Designing a minibinder against a WXG100 family protein

The target is a WXG100 family type VII secretion target.

Target sequence: MSLQIKVDPNLVESLLKKPQLIANDEMMQVITEIKGAGEALSDWKGEASKAHQTMQEKLLQTIGKNQRLMVEVLETLYYAIDQFEEKDEELSRQFKTTVEYYHNQ

Starting binder sequence: DDDEDDDEDDDEDDEEDEKIEKVYKKYRKELAKTIEQAKETIKFIKKIINSPDDPSPEDVKIIKKMLRLLKRSLRLIRKFRDFYKEILDD

Structure prediction before any mutation:
């Protein structure tokens, strides 16, 4: 399966679509819903509330960092594909024959 | 002591492969940190839910929703990791 994405740009786009939805849509939706739930707790007071708020802030930072890294991973893959396409058609054929690395024809 | 100076001396002209490996290593490292922080947060939330002393029943419902959202985020993070391994794994 992953070997096929290295030789077909339409297949690469299809295979990258789901992880893009995870990074750009689903993770952002979860982040937004956690923030909204936190606002709904604004009337909750006390030591446990303060501890929960602190942990929620750390959680959002951690999830946000991961979401940004997912974007960076995707951008790095697209950049590598773009560089591969700018090189020689012969190099692209060699990679396709070896079925090893990067994608696109 | 200037520890910000991260000299990336791995520019050996296999630049594209090295960039992808570097980003993947960075993602795995941050993923491990995120999982550990999330586990600690989940343990804390479960203690709050099982201890009736502080939050109201209405607030417990909201806290349980946050627990489900945290678990969903971990599944998404792991699914992305597995996809990344599948793309690069040869």
């Amino acid at each position: 399966m992953s070997l096929q994405i290295k030789v077909d740009p339409n297949l690469v786009e299809s295979l990258l679509k789901k992880p893009q939805l995870i990074a750009n849509d689903e993770m952002m939706q979860v982040i937004t819903e956690i923030k909204g739930a936190g606002e709904a707790l604004s009337d909750w007071k006390g030591e446990a509330s303060k501890a929960h708020q602190t942990m929620q802030e750390k959680l959002l930072q951690t999830i946000g960092k991961n979401q940004r890294l997912m974007v960076e991973v995707l951008e790095t893959l697209y950049y590598a594909i773009d560089q591969f396409e700018e090189k020689d058609e012969e190099l692209s054929r060699q990679f396709k024959t070896t079925v090893e690395y990067y994608h696109n024809q | 002591d200037d520890d910000e100076d991260d000299d990336e001396d791995d520019d050996e002209d296999d630049e594209e492969d090295e960039k992808i490996e570097k980003v993947y290593k960075k993602y795995r490292k941050e993923l491990a940190k995120t999982i550990e922080q999330a586990k600690e947060t989940i343990k804390f939330i479960k203690k709050i839910i099982n201890s009736p002393d502080d939050p109201s029943p209405e607030d417990v419902k909201i806290i349980k929703k946050m627990l489900r959202l945290l678990k969903r985020s971990l599944r998404l993070i792991r699914k992305f990791r597995d996809f990344y391994k599948e793309i690069l794994d040869d």

All structures and binding outcomes here are computed predictions rather than measurements.

Is complex formation with the target favoured or disfavoured by the binder replacements Y27->V/F44->L? It is predicted to be disfavoured, so the starting design remains the reference, the best so far and the basis for the next design. In the binder's first helix, Y27 lies against target L69, M70 and V73, whereas valine reaches only L69. Binder F44 covers target A51, H52 and M55, whereas leucine makes no lasting contact. The smaller side chains probably lack the reach of the rings, though either could be responsible.

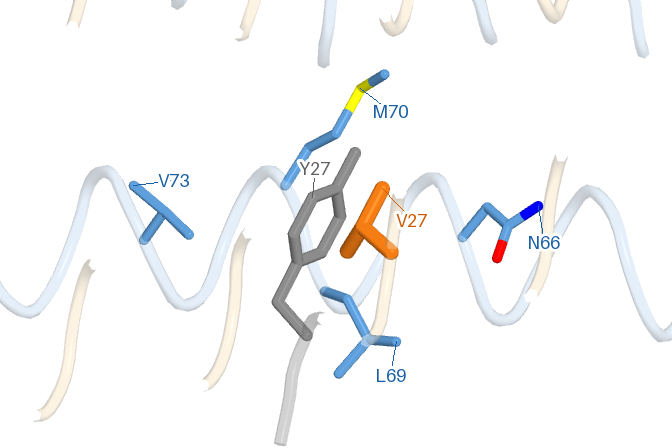
Y27->V beside target N66, L69, M70 and V73, with the old side chain gray, the new one orange and target residues blue. Dashes in these pictures mark polar contacts in a single prediction; the description keeps to bonds found in a majority of the models.

Is binding to the target diminished in the D13->A/I45->Y variant? No; predicted binding is greatly enhanced, and this design becomes the reference. In the first helix, I45 only grazes target H52, while tyrosine rests against it and forms a hydrogen bond. Binder D13 has no stable contact, and alanine just brushes target K87. The tyrosine, offering both a ring and a hydroxyl, is the likelier cause, but it is not tested alone.

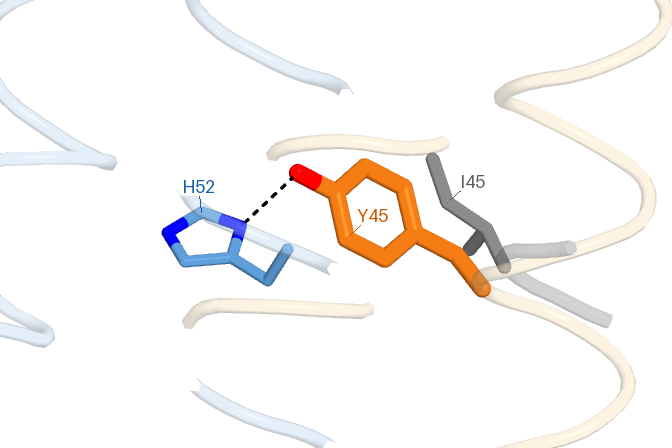
I45->Y beside target H52.

Is M66->W/D90->N likely to make the binder stickier toward the target? No, it is predicted to be far less sticky, and the reference stands. M66, in the binder's second helix, sits against target I34 and A37. Tryptophan adds target H52, Q56 and L59, but binder T34 loses its hydrogen bond to the backbone of target T62 and its contact with I63. The binder's terminal N90 hardly meets the target. The bulky ring may therefore disturb the neighbouring fit even as it touches more residues.

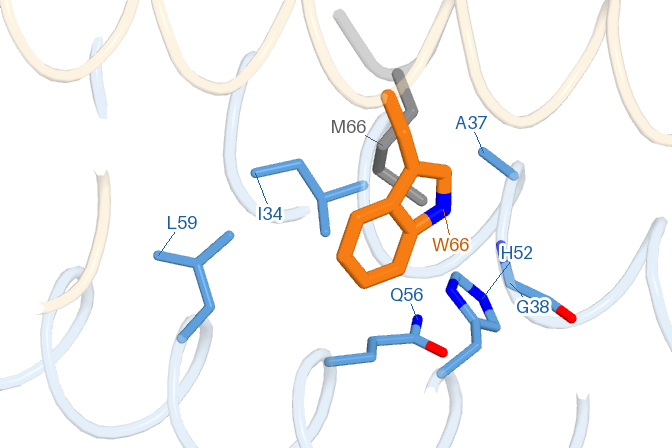
M66->W among target I34, A37, H52, Q56 and L59.

What is the predicted consequence of L31->D/D59->H for target engagement? Probably stronger engagement, and both replacements join the reference. In the first helix, L31 only skims target N66, whose amide gives aspartate a hydrogen bond. In the second, histidine keeps the contact of D59 with target L41, adds W44 and hydrogen-bonds to D43. Removing a negative charge near target D43 may also help, though the two replacements cannot be credited separately.

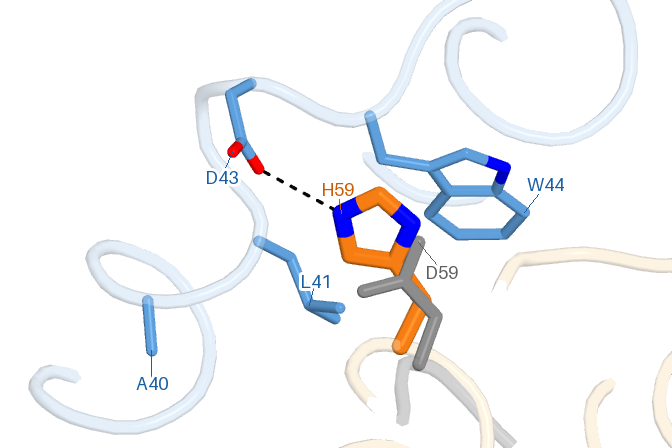
D59->H beside target A40, L41, D43 and W44.

Hypothetically, would M66->F/F83->I make this binder worse at binding the target or better? Worse, by prediction, so neither is kept. Binder F66 retains target I34 and A37 and adds G38, L41, H52 and Q56, while binder I63 loses target L41. Further along the second helix, isoleucine at 83 gives up target L16, L74 and L77, keeping P19 and gaining K18. Crowding at 66 is a plausible cause, although the change at 83 could contribute.

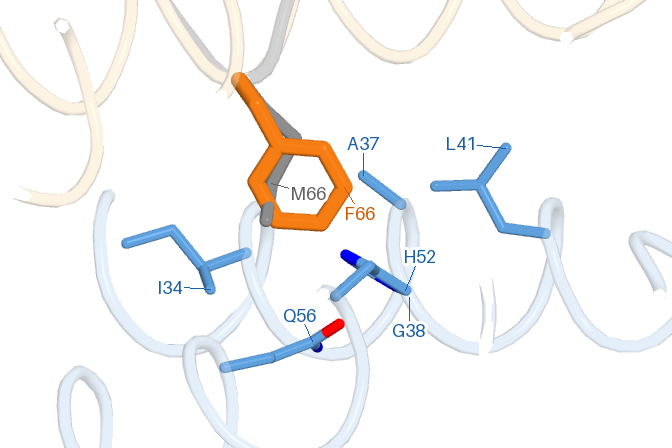
M66->F among target I34, A37, G38, L41, H52 and Q56.

Is complex formation favoured or disfavoured by P55->R/L76->R/K79->S? Disfavoured in the prediction, leaving the reference unchanged. Binder P55, in the loop between the helices, leans on target W44, which arginine scarcely reaches. In the second helix, R76 forms a salt bridge with target E26 but loses leucine's contact with M27, and binder R72 loses its own bridge to E26. Serine at 79 largely lets go of target I22. The design appears to trade one salt bridge for another while sacrificing nonpolar contact.

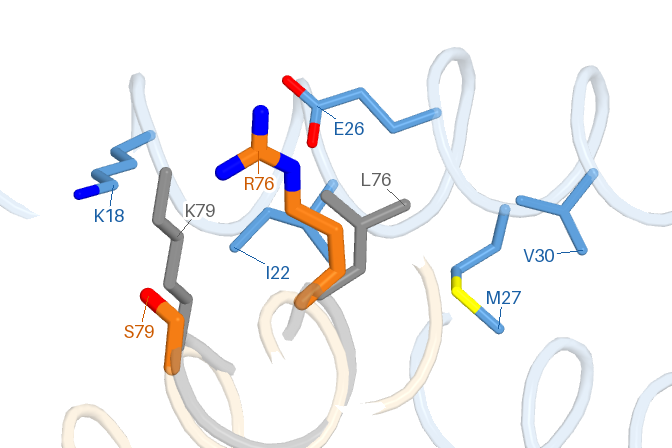
L76->R/K79->S near target K18, I22, E26, M27 and V30.

Is binding diminished in the Q37->Y/T41->F variant? Yes, predicted binding is diminished, and the reference stays. In the first helix, Q37 lies along target K58, L59 and T62, but tyrosine keeps only K58. Phenylalanine at 41 retains threonine's contact with target M55 and adds L59, while binder Y27 loses target V73. Large rings on neighbouring helical turns may fit this stretch poorly.

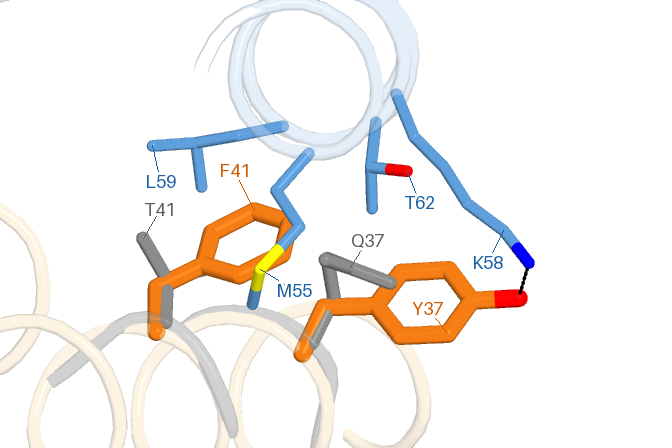
Q37->Y/T41->F beside target M55, K58, L59 and T62.

Is E16->K/Y45->H likely to make the binder stickier? No, it is expected to be less sticky, and both replacements are dropped. Reversing the charge at 16, early in the first helix, shifts its contact from target Y79 to A80. Histidine at 45 touches and hydrogen-bonds to target H52, just as tyrosine does. These contacts do not explain the decline.

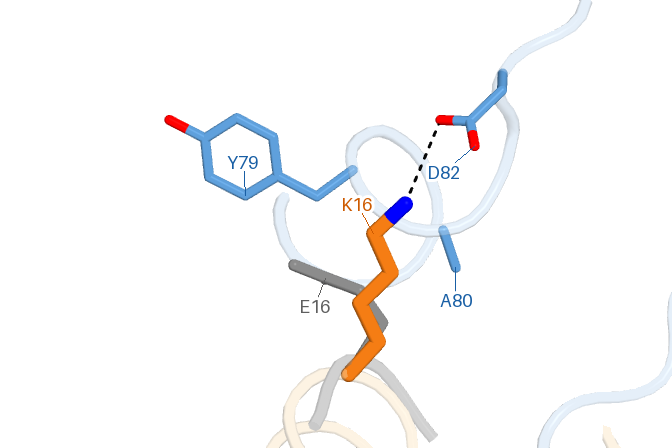
E16->K near target Y79, A80 and D82.

What consequence is predicted for target engagement with E4->R/K26->M/F83->Y? Probably no change, so the reference is retained. Binder position 4, in the opening loop, has no settled contact with either charge. Methionine at 26 meets target L69 as lysine does, suggesting that the charge there matters little. Tyrosine at 83 keeps target P19 and exchanges L16, L74 and L77 for K18 and I22, with no evident net cost to the design.

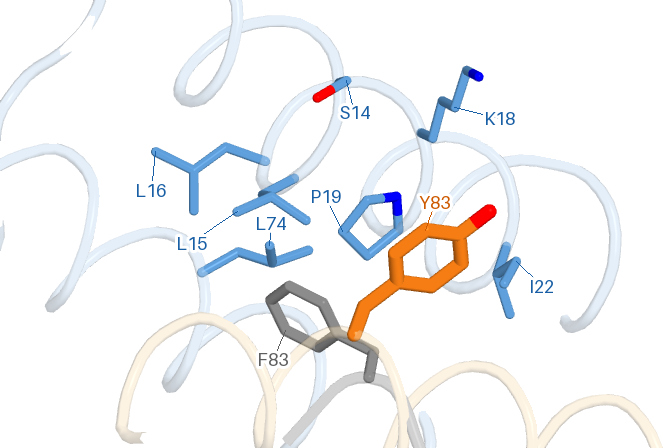
F83->Y among target L16, K18, P19, I22 and L74.

Hypothetically, would I20->K/Y84->F make binding worse or better? Neither, as modelled, and the reference holds. In the first helix, lysine keeps the contact of I20 with target T76 but loses L77. Late in the second, Y84 touches only target V73, while phenylalanine also reaches P19, L74 and L77. Neighbouring binder F83 loses target L16 and L77, so hydrophobic contact may simply be redistributed.

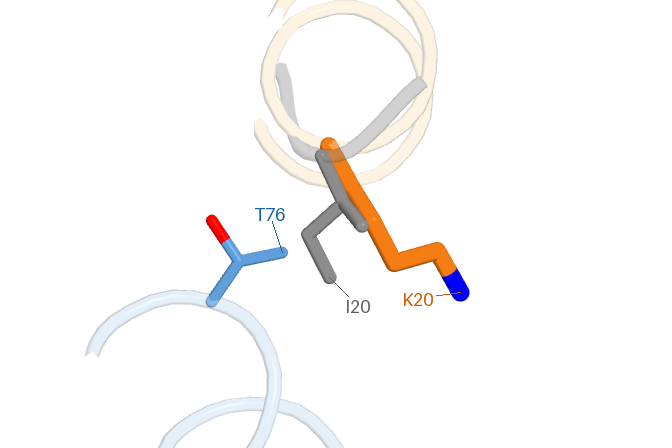
I20->K beside target T76, with the old binder laid onto the new pose.

Is complex formation favoured or disfavoured by F44->A/L76->F? It is computed to be disfavoured, and the design is set aside. Alanine at 44 keeps target M55 but loses A51 and H52. Phenylalanine at 76 keeps leucine's contacts with target I22, E26 and M27 and adds V30, although binder K79 loses I22. Removing the ring at 44 is the likelier cause, in line with the earlier design containing F44->L, but neither design isolates it.

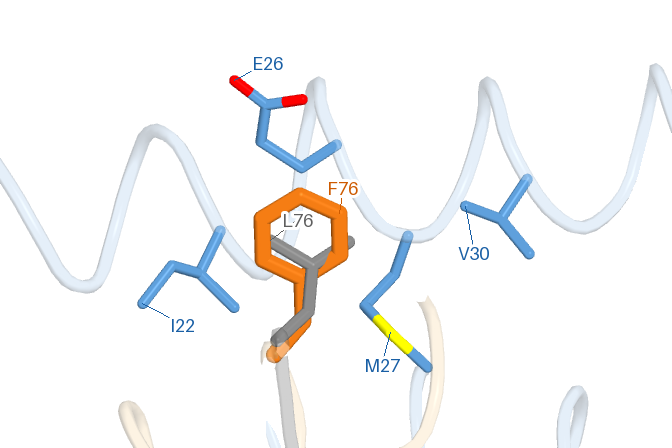
L76->F beside target I22, E26, M27 and V30.

Is binding diminished in the E16->D/I87->V variant? No, predicted binding is about the same, and the reference is unchanged. Aspartate at 16 meets target A80 instead of Y79, and valine at 87, near the end of the second helix, meets target L77 instead of L15. Each replacement shortens a side chain while preserving its chemistry, which the edge of the interface seems to tolerate.

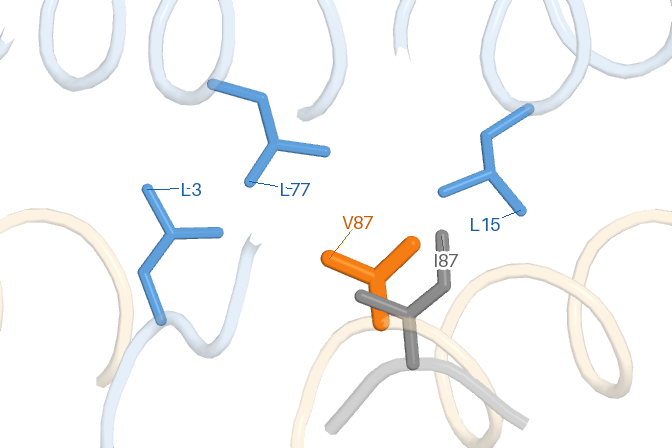
I87->V near target L3, L15 and L77.

Is E30->T/T41->Q/P55->A likely to make the binder stickier? Yes, it is predicted to be stickier, and this design becomes the reference. In the first helix, threonine at 30 gives up a salt bridge with target K65 but still touches K65 and L69 and adds N66. Glutamine at 41, longer than threonine, keeps target M55 and reaches Q56 with a hydrogen bond. Alanine at 55 preserves the loop's contact with target W44, and binder Q37 gains a hydrogen bond to target T62. Better polar pairing may explain the gain, although binder T34 loses its bond to target N66 and no replacement is tested singly.

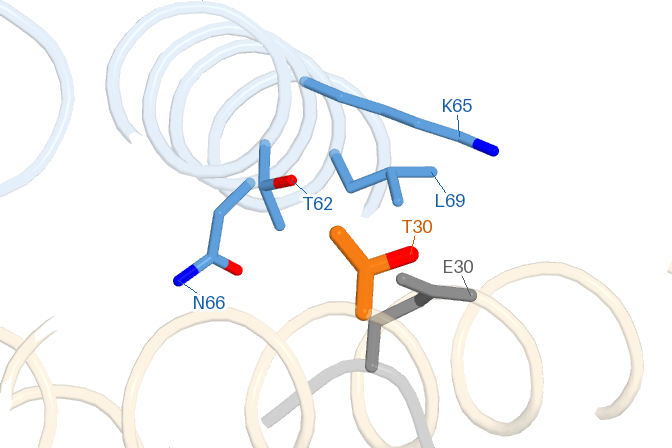
E30->T beside target T62, K65, N66 and L69.

What is the predicted consequence of E21->D/I62->T/M66->W for target engagement? Probably much weaker engagement, so none is carried forward. Binder position 21 has no persistent contact before or after. In the second helix, threonine at 62 keeps target A37 and L41 but loses A40. Tryptophan at 66 adds target H52 and Q56, and once again binder T34 loses target I63 and its hydrogen bond to the T62 backbone. This recurrence alongside different replacements points to the tryptophan's bulk.

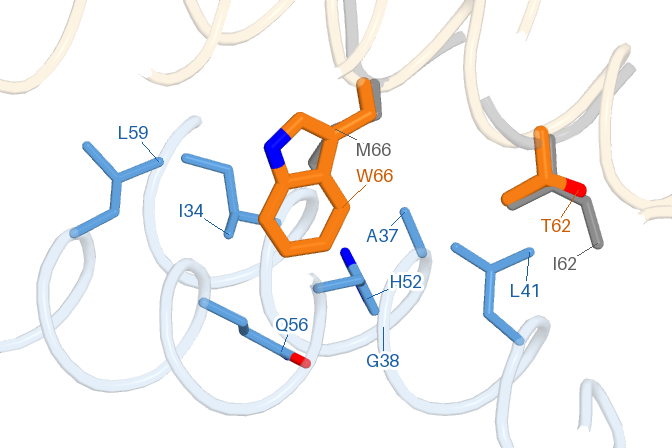
M66->W/I62->T among target I34, A37, L41, H52 and Q56.

Hypothetically, would I62->W/F83->E make this binder worse at binding or better? Neither, according to the prediction, and the reference remains. Tryptophan at 62 touches target A37, A40 and L41 just as isoleucine does, suggesting more room here than at binder position 66. Glutamate at 83 keeps target P19 and adds K18, so a ring at this position appears dispensable.

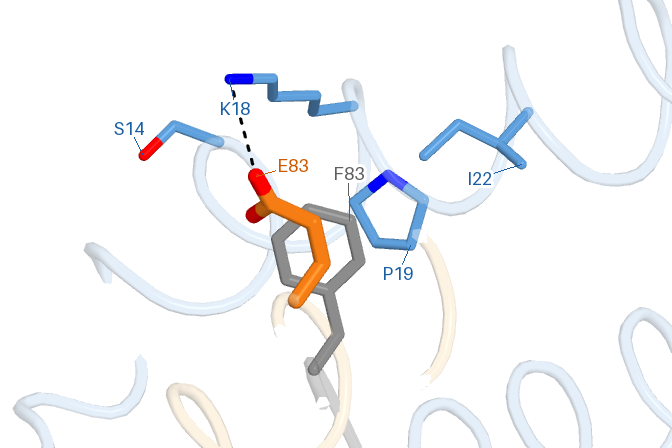
F83->E near target S14, K18, P19 and I22.

Is complex formation favoured or disfavoured by D31->S/I77->M? Neither; predicted formation is essentially unaffected, and the reference is kept. The shorter serine at 31 loses the hydrogen bond to target N66. In the second helix, methionine keeps the contact of I77 with target M27 and extends to N66 and M70. The loss and gain may cancel, or both may be minor.

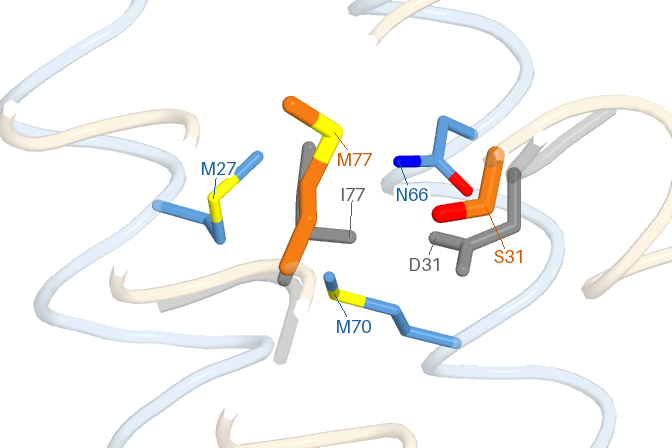
I77->M/D31->S beside target M27, N66 and M70.

The best design overall carries D13->A/E30->T/L31->D/T41->Q/I45->Y/P55->A/D59->H. It is predicted to bind far better than the starting design, and its interface is modelled with confidence.

Final binder sequence: DDDEDDDEDDDEADEEDEKIEKVYKKYRKTDAKTIEQAKEQIKFYKKIINSPDDASPEHVKIIKKMLRLLKRSLRLIRKFRDFYKEILDD

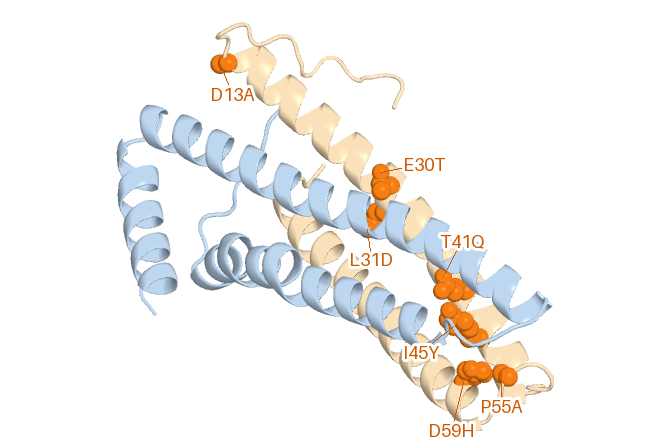
The final complex, with the target pale blue, the binder pale orange and side chains that differ from the start as orange spheres.

The predictions favour a binder that lays hydrophobic side chains from both helices along the target's helices. In the first, rings seem valuable at Y27, against target L69, M70 and V73, and at F44, against target A51, H52 and M55. In the second, binder I62, I63, M66 and L69 cover the target from V30 to W44, while binder L76 and F80 meet the surface around target I22. Of these, I63, L69 and F80 are never varied, so their role is inferred from contacts alone.

Around this core, the predictions favour hydrogen-bonding partners: binder Y45 for target H52, binder H59 for target D43, binder Q41 for target Q56 and, less certainly, binder D31 for target N66. Binder positions 26 and 83 seem permissive, 62 accepts a large ring, and alanine suffices at 55.

Above all, the predictions favour keeping the slender, flexible methionine at binder position 66 and avoiding aromatic bulk there. They also disfavour designs that shrink the rings at 27 and 44, put rings at both 37 and 41, or combine arginines at 55 and 76 with serine at 79. Because every design changes several residues, each of these preferences remains an inference.